Designing a minibinder against an Acinetobacter DUF4259 protein

A lone helical tryptophan sits beside a pair of leucines on this target, forming a hydrophobic patch in a largely acidic site. The target is a DUF4259 domain-containing protein from Acinetobacter, or possibly one domain of it, and the binder has 94 residues.

Target: MGAWSHEPFGNDTANDWADELEESSDFSIVEKAFNQIIEFAEEYIDADIACEAYAAAEVLAQALGEGTQDDTYTEKIDAWLTKLTIKPNNLLIPKALRALDLLTTQDSELDELWQDSDEYTQWIVNVDELRELLKAKL

Starting binder: SLEELIRELVKASRKASREVIEQYGGASKETYKKEKLKAIKKAIKEFREKHGLSKRELLEKIEEFLKEGGKIDEVSVLLLKRIKKILEEEIKNQ

Predicted starting complex, target first:
């Protein structure tokens, strides 16, 4: 696995989630991913929930004009966004920002996993970049 | 193949964790972590039984995969290393 592993669509969970997204015609699957991680805000956050929320935040950022990842792993997302006839509700932005904060809490399994990796800094930088892109759209 | 076996193992662990999420949403952090560990141990046991593998045989396959630098994503590698630690602890406590 190349350097893309720390990016939103750099893992199997995100790619499996993208298959679910493809079947939808609105942002309900994106919002569901944010709501699920927020539900666990005071709990231990499972890595699957965190990976899906991270992917969902990338989709929202791309829908609003710019994300952090543009490669073969995002082609499915590019195609989905091209076919989409609606725009995301701006109320999704605060949810996405909350979700991104939760990814890096001390009770996030995904954060724990990345801390054991040589790529932790790269992962944190990408999360921060995505946060800034979304904040710019508030 | 070894890669296919490892991918199936990681997916089984993810599925077990997901089922606990659905059952224990809102539970205390410690209760949730305890139930998640139990579910993962059960999934590993069922996986071993399905494939006719002892704990040591599965551990050896995991070690072989990690040594060869397998073709899976880094999050899956990190999860696999946690499964490895679980197996090591179970073997130690036999």
């Amino acid at each position: 696995m190349g350097a893309w592993s720390h990016e939103p669509f750099g893992n199997d969970t995100a790619n499996d989630w993208a298959d679910e997204l493809e079947e939808s015609s609105d942002f309900s699957i994106v919002e569901k991913a944010f709501n699920q991680i927020i539900e666990f805000a005071e709990e231990y956050i499972d890595a699957d929930i965190a990976c899906e929320a991270y992917a969902a935040a990338e989709v929202l950022a791309q829908a609003l004009g710019e994300g952090t990842q543009d490669d073969t792993y995002t082609e499915k997302i590019d195609a989905w966004l091209t076919k989409l006839t609606i725009k995301p509700n701006n109320l999704l932005i605060p949810k996405a920002l909350r979700a991104l904060d939760l990814l890096t809490t001390q009770d996030s399994e995904l954060d724990e996993l990345w801390q054991d990796s040589d790529e932790y800094t790269q992962w944190i930088v990408n999360v921060d970049e995505l946060r800034e892109l979304l904040k710019a759209k508030l | 193949s070894l890669e296919e076996l490892i991918r199936e193992l990681v997916k089984a662990s993810r599925k077990a964790s997901r089922e606990v999420i659905e059952q224990y949403g809102g539970a205390s952090k410690e209760t949730y972590k305890k139930e998640k560990l139990k579910a993962i141990k059960k999934a590993i046991k069922e996986f071993r039984e399905k494939h006719g593998l002892s704990k040591r045989e599965l551990l050896e396959k995991i070690e072989e995969f990690l040594k060869e630098g397998g073709k899976i994503d880094e999050v899956s590698v990190l999860l696999l290393k946690r499964i490895k630690k679980i197996l090591e602890e179970e073997i130690k406590n036999q």

Every structure and outcome here is a computed estimate of the interface, untested by experiment. The binder's fourth helix covers that tryptophan, Trp114, while its first and second helices approach the target's Phe40, Tyr44 and nearby carboxylates. Each variant is built on and compared with the working design, the best so far.

The first variant puts proline in place of the binder's Gly26, a loop residue that grazes the target's Glu43. This is expected to help, and it becomes the working design. The ring rests against the target's Glu39, Phe40 and Glu43, probably adding buried surface while stiffening the loop.

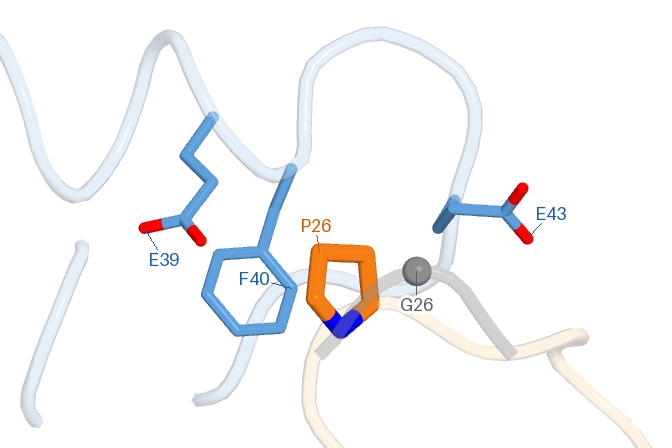
Proline replacing Gly26 near the target's Glu39, Phe40 and Glu43, with the old side chain gray, the new orange and target residues blue. The close-ups each come from a single predicted structure, whose polar contacts are dashed; only those that persist from model to model count as bonds in the text.

Next comes lysine in place of the binder's Glu74, which lies on the target's Trp114 and hydrogen-bonds to Ser117, close to the like-charged Glu119. The calculation disfavors it. Lysine forms a salt bridge with Glu119 but gives up the bond to Ser117, suggesting that this bond matters more than matching charges.

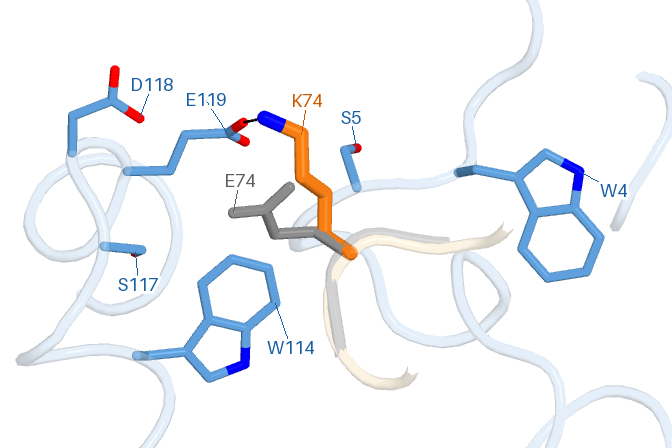
Lysine replacing Glu74, with the target's Trp114, Ser117 and Glu119.

The binder then takes phenylalanine in place of Lys11, methionine in place of Ile21 and arginine in place of Leu78. On the target, Lys11 brushes Asp16, Ile21 contacts Phe40, Asp46 and Ile49, and Leu78 covers Leu113, Trp114, Asp116 and Ser117. The set is expected to hurt. Arg78 bonds to the Asp116 backbone but leaves Trp114, and Met21 leaves Ile49, so lost hydrophobic contact may be responsible.

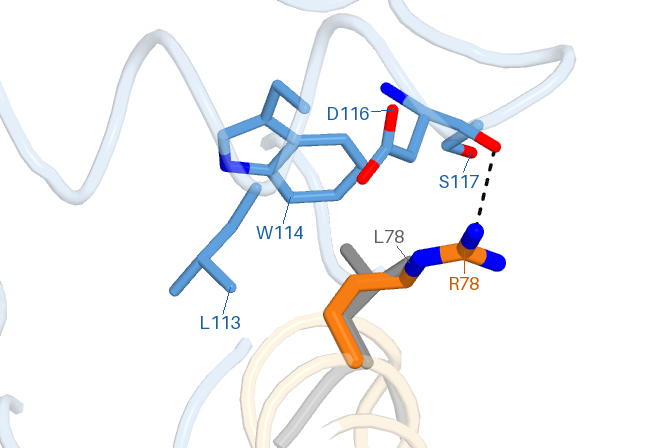
Arginine replacing Leu78, with the target's Leu113, Trp114, Asp116 and Ser117.

Leucine in place of the binder's Ala27 alters a loop residue that only skims the target's Glu43 and Tyr44. The calculation favors it, and it is kept. A backbone-to-backbone hydrogen bond forms with Tyr44, so leucine may act by settling the loop's conformation.

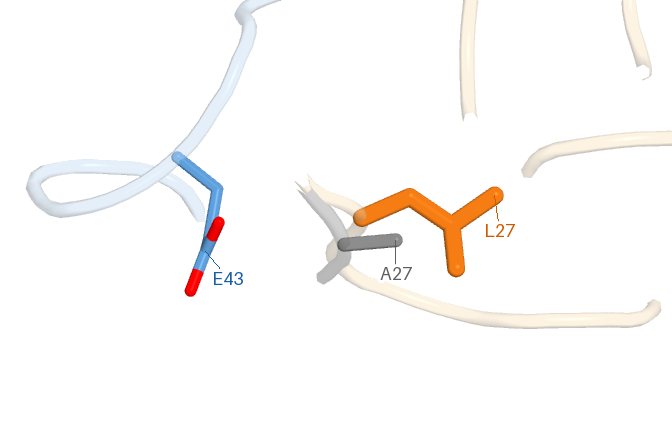
Leucine replacing Ala27, beside the target's Glu43.

Another variant has glycine in place of the binder's Glu74, arginine in place of Leu79 and glutamate in place of Lys85. Glu74 engages the target's Ser5, Trp114 and Ser117, Leu79 leans on Leu113, and Lys85 has no steady partner. Together they are expected to hurt. Arg79 pairs with the target's Asp48, but the binder's Arg18 loses that partner and Gly74 sheds the glutamate's contacts, leaving the cause ambiguous.

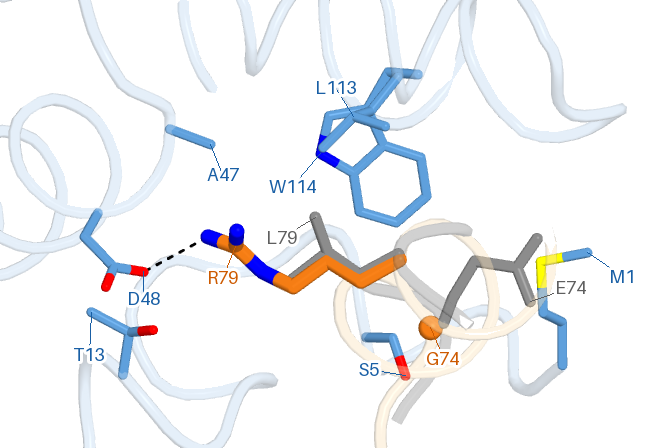
Glycine replacing Glu74 and arginine replacing Leu79, with the target's Ser5, Asp48, Leu113 and Trp114.

Arginine in place of the binder's Ile86 changes a position with no lasting target contact. The prediction is about the same, and the isoleucine stays. Arginine finds no partner either, despite the target's acidity.

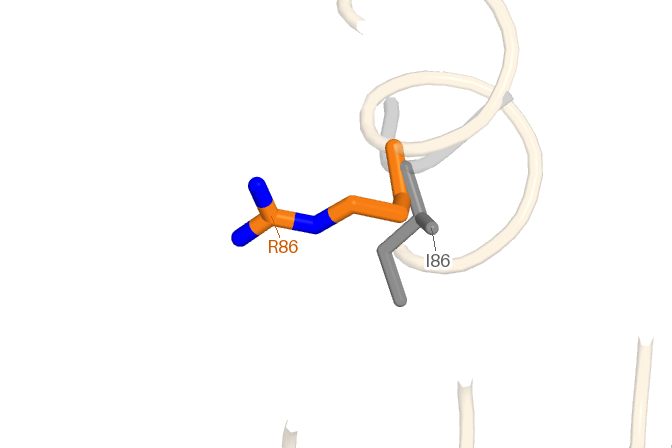
Arginine replacing Ile86, with no target residue close enough to draw.

Now the binder receives lysine in place of Ile21, leucine in place of Lys33 and phenylalanine in place of Leu78. Ile21 and Leu78 sit on their hydrophobic patches, while Lys33 touches the target's Tyr44 and pairs with Glu112. The calculation strongly disfavors the combination. Lys21 bonds to the Tyr44 backbone, but Phe78 slips off Trp114, the Lys33 salt bridge goes, and binder residues 27 and 28 lose their backbone bonds. Any of these could contribute.

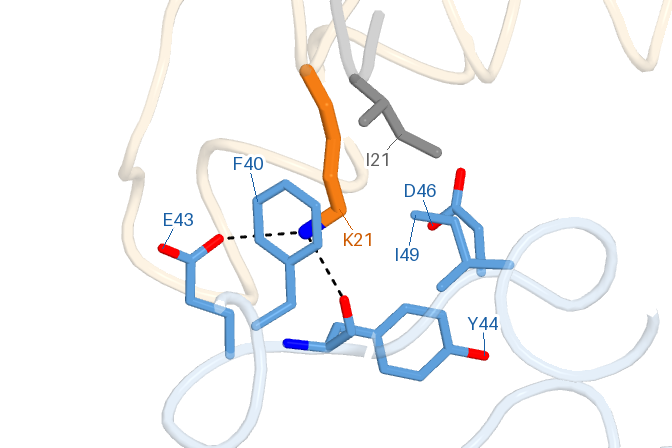
Lysine replacing Ile21, with the target's Phe40, Tyr44, Asp46 and Ile49.

Valine in place of the binder's Arg18 removes a first-helix side chain that forms salt bridges with the target's Asp48 and Glu52. This is expected to hurt badly. Valine merely rests on Asp48, presumably leaving these carboxylates short of a countercharge, and the binder's distant Glu74 also lets go of the target's Ser117.

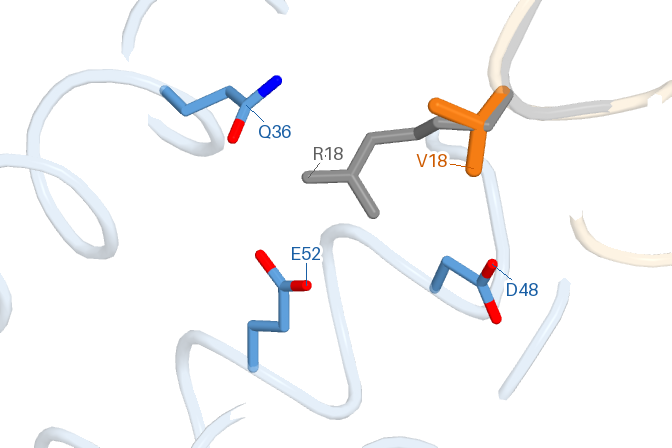
Valine replacing Arg18, with the target's Gln36, Asp48 and Glu52.

Arginine in place of the binder's Leu79, which contacts the target's Leu113, is now combined with isoleucine in place of Leu87, which has no steady contact. The pair is favored by the calculation and carried forward. Arg79 forms a salt bridge with the target's Asp48. That is the likelier source of the gain, though the two substitutions are not separated.

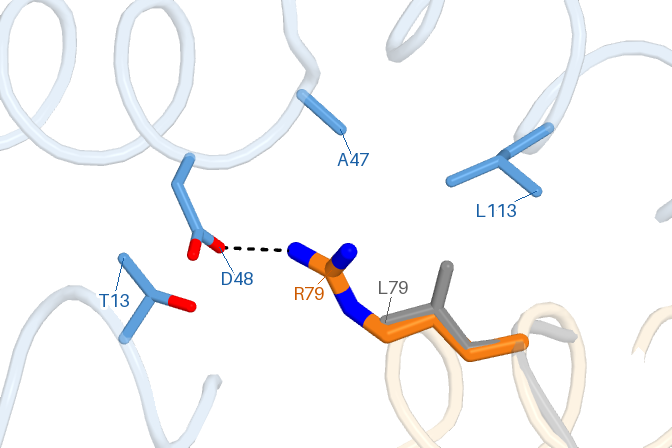
Arginine replacing Leu79, with the target's Thr13, Ala47, Asp48 and Leu113.

The next binder has threonine in place of Tyr32, isoleucine in place of Leu78 and proline in place of Arg79. The old residues engage the target's Tyr44 and Asp46, the Trp114 patch, and Asp48, respectively. The calculation disfavors this heavily, and no reliable binding arrangement emerges. Proline may disrupt the fourth helix, but its effect cannot be singled out.

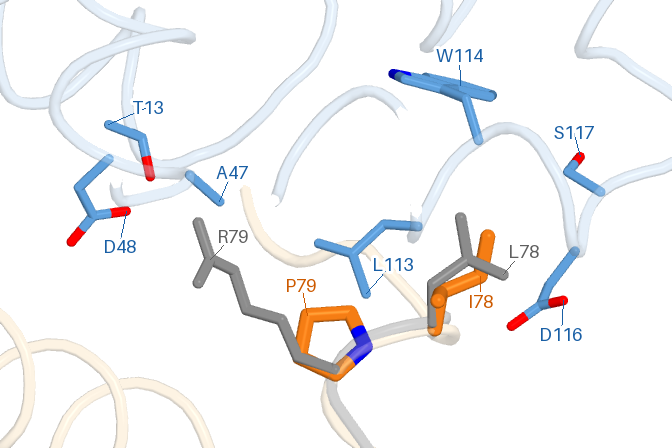
Isoleucine replacing Leu78 and proline replacing Arg79, overlaid on the earlier design's pose by the target's Asp48, Leu113 and Trp114.

Glycine in place of the binder's Glu74 is then tried alone, at the position touching the target's Ser5, Trp114 and Ser117. It is expected to hurt. Glycine only grazes the target's Trp4. Like lysine, it lacks the bond to Ser117, which supports a specific role for glutamate.

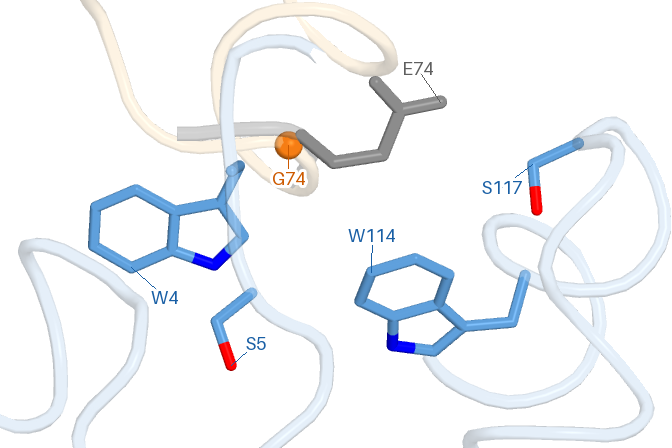
Glycine replacing Glu74, with the target's Trp4, Ser5, Trp114 and Ser117.

Glycine in place of the binder's Pro26 comes with arginine in place of Lys36 and glycine in place of Asp73. Pro26 sits by the target's Phe40, Lys36 pairs with Glu109, and Asp73 touches Asn11 and bonds to the Asp12 backbone. The set is expected to hurt severely. The binder cannot be placed with confidence, perhaps because the glycines loosen two contacting loops.

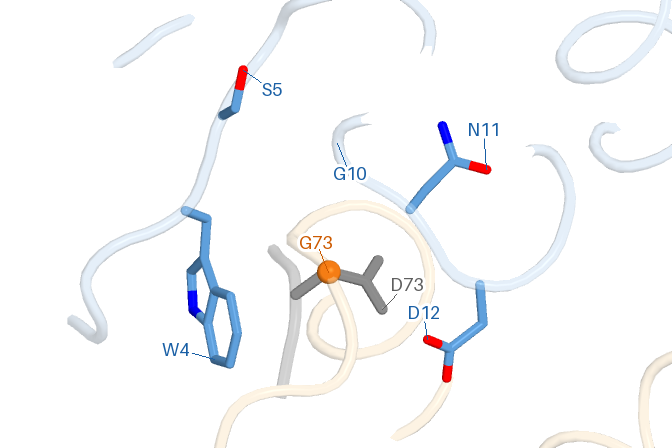
Glycine replacing Asp73, with the target's Gly10, Asn11 and Asp12.

The binder next carries valine in place of Ile21, aspartate in place of Glu22 and glutamate in place of Lys85. Only Ile21 has steady target contacts, with Phe40, Asp46 and Ile49. The calculation favors this variant, which becomes the working design. Val21 keeps Phe40 and Asp46, the binder's Tyr32 shifts from Asp46 to Phe40, and its Arg82 pairs with the target's Asp116. The smaller valine may allow closer seating, but the credit belongs to the set.

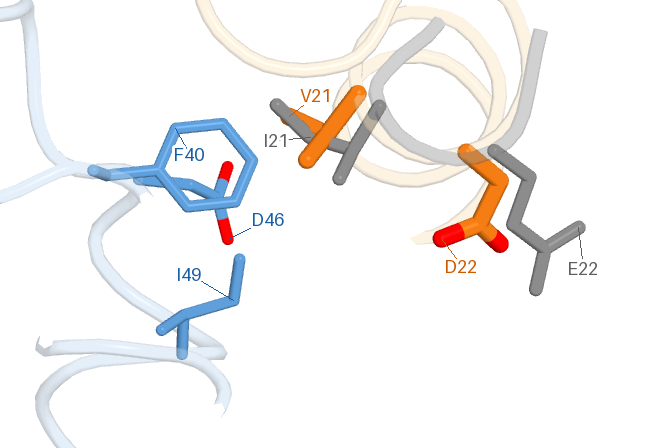
Valine replacing Ile21 and aspartate replacing Glu22, with the target's Phe40, Asp46 and Ile49.

Proline in place of the binder's Ser28 accompanies aspartate in place of Ser76. Ser28 makes a backbone hydrogen bond to the target's Glu43, and Ser76 lightly touches Asp12. The calculation strongly disfavors them. Proline, lacking an amide hydrogen, loses that bond, and Asp76 puts negative charge beside Asp12. Either could be costly.

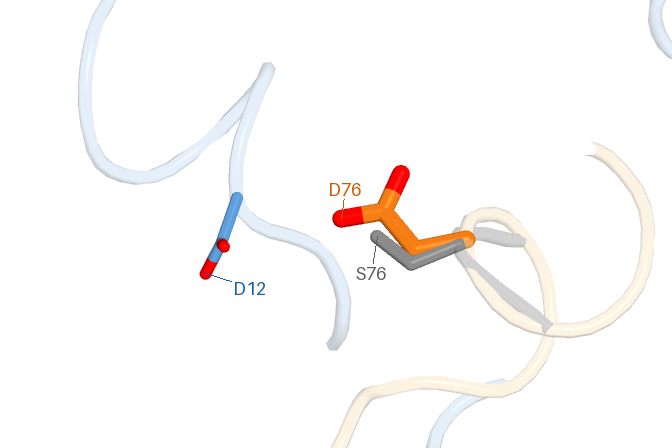
Aspartate replacing Ser76, beside the target's Asp12.

Then come alanine in place of the binder's Ser17, proline in place of Asp73 and isoleucine in place of Val75. On the target, Ser17 skims Asp46, Asp73 touches Asn11 near Asp12, and Val75 contacts Asn11, Leu110 and Trp114. These are expected to hurt. Ile75 trades Asn11 for Leu113, and Pro73 removes a like-charge pairing, so the local contacts offer no clear explanation.

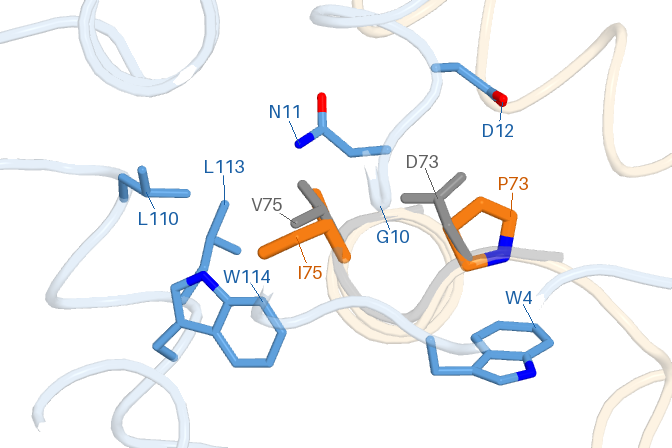
Proline replacing Asp73 and isoleucine replacing Val75, with the target's Asn11, Leu110, Leu113 and Trp114.

A further binder has lysine in place of Pro26, serine in place of Asp73 and methionine in place of Arg79. The outgoing residues meet the target around Phe40, Asn11 and Asp48, respectively. The calculation disfavors it by a wide margin. Lys26 misses Phe40, the neighboring backbone bonds vanish, and Met79 swaps the salt bridge for contact with Leu113, plausibly weakening separate anchors at once.

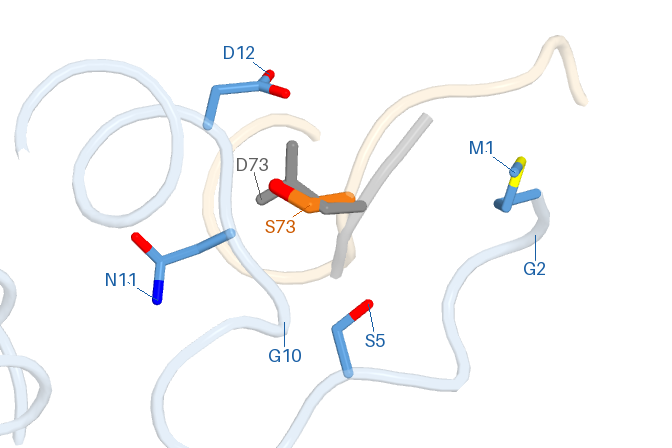
Serine replacing Asp73, with the target's Gly10, Asn11 and Asp12.

Leucine in place of the binder's Ser28 is paired with methionine in place of Lys29. Ser28 bonds to the target's Glu43, while Lys29 lies on Tyr44 and pairs with Glu112. This is expected to hurt greatly. Met29 touches Tyr44 and Asp107, but the loop's backbone bonds and the salt bridges to Glu112 disappear, losses that added hydrophobic bulk apparently cannot offset.

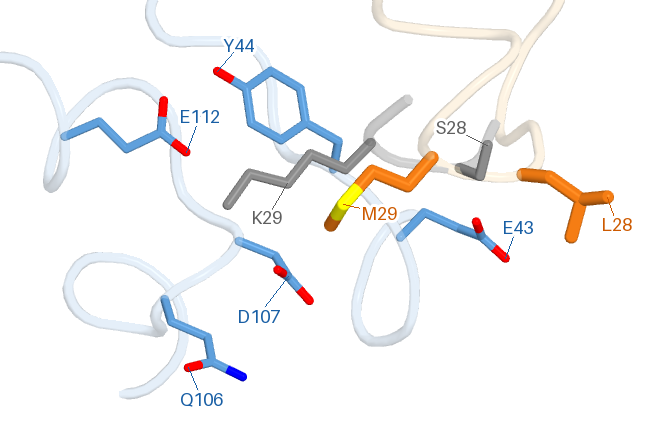
Leucine replacing Ser28 and methionine replacing Lys29, with the target's Glu43, Tyr44, Asp107 and Glu112.

Tyrosine in place of the binder's Arg79 changes a salt-bridge partner of the target's Asp48. It is disfavored by the calculation, and arginine stays. Tyrosine settles on the target's Leu113, as leucine and methionine did, suggesting that this position is better spent on charge.

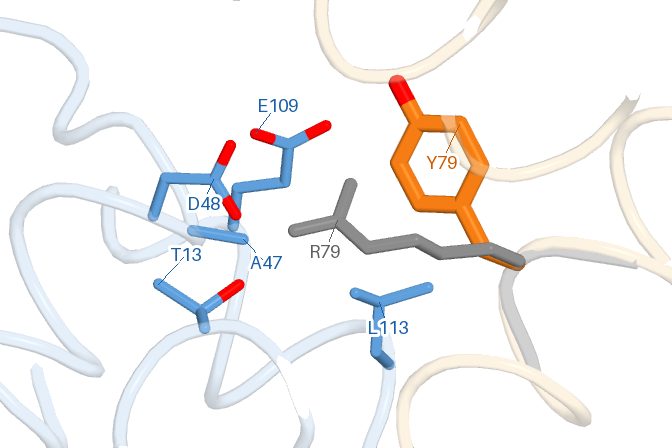
Tyrosine replacing Arg79, with the target's Asp48, Glu109 and Leu113.

The best design overall carries Val21, Asp22, Pro26, Leu27, Arg79, Glu85 and Ile87. The calculation favors it far above the start and models its interface confidently.

Final binder: SLEELIRELVKASRKASREVVDQYGPLSKETYKKEKLKAIKKAIKEFREKHGLSKRELLEKIEEFLKEGGKIDEVSVLRLKRIKEIIEEEIKNQ

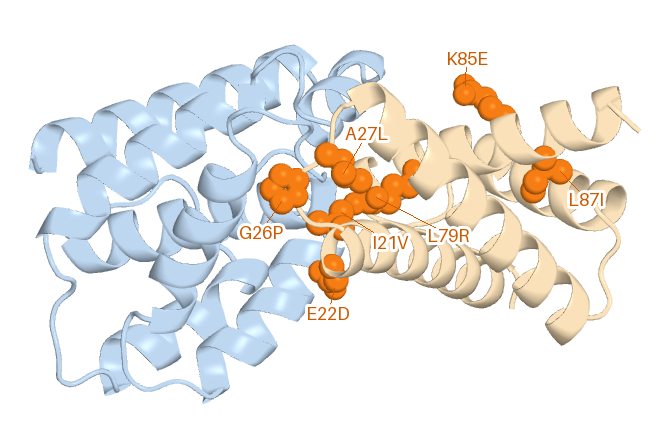
The final complex, with the target pale blue, the binder pale orange and side chains that differ from the start as orange spheres.

For this target, the predictions favor positive charge aimed at particular carboxylates. The binder's Arg14, Arg18 and Arg79 serve the target's Asp16, Asp48 and Glu52, while its Lys29, Lys33 and Lys36 meet Asp46, Glu109 and Glu112. The target's Trp114 patch takes the binder's aliphatic Val75 and Leu78, with Glu74 bonding to the target's Ser117. Around the target's Phe40, Glu43 and Tyr44, the favored binder offers Val21, Tyr32 and a Pro26-Leu27-Ser28 loop that hydrogen-bonds through its backbone.

The predictions argue against valine at binder position 18, tyrosine at 79, and lysine or glycine at 74, and show no gain from an arginine that reaches nothing. On the weaker evidence of combined substitutions, they also discourage replacing the binder's Pro26, Ser28 or Leu78, putting proline in its fourth helix, or adding an acid beside the target's Asp12.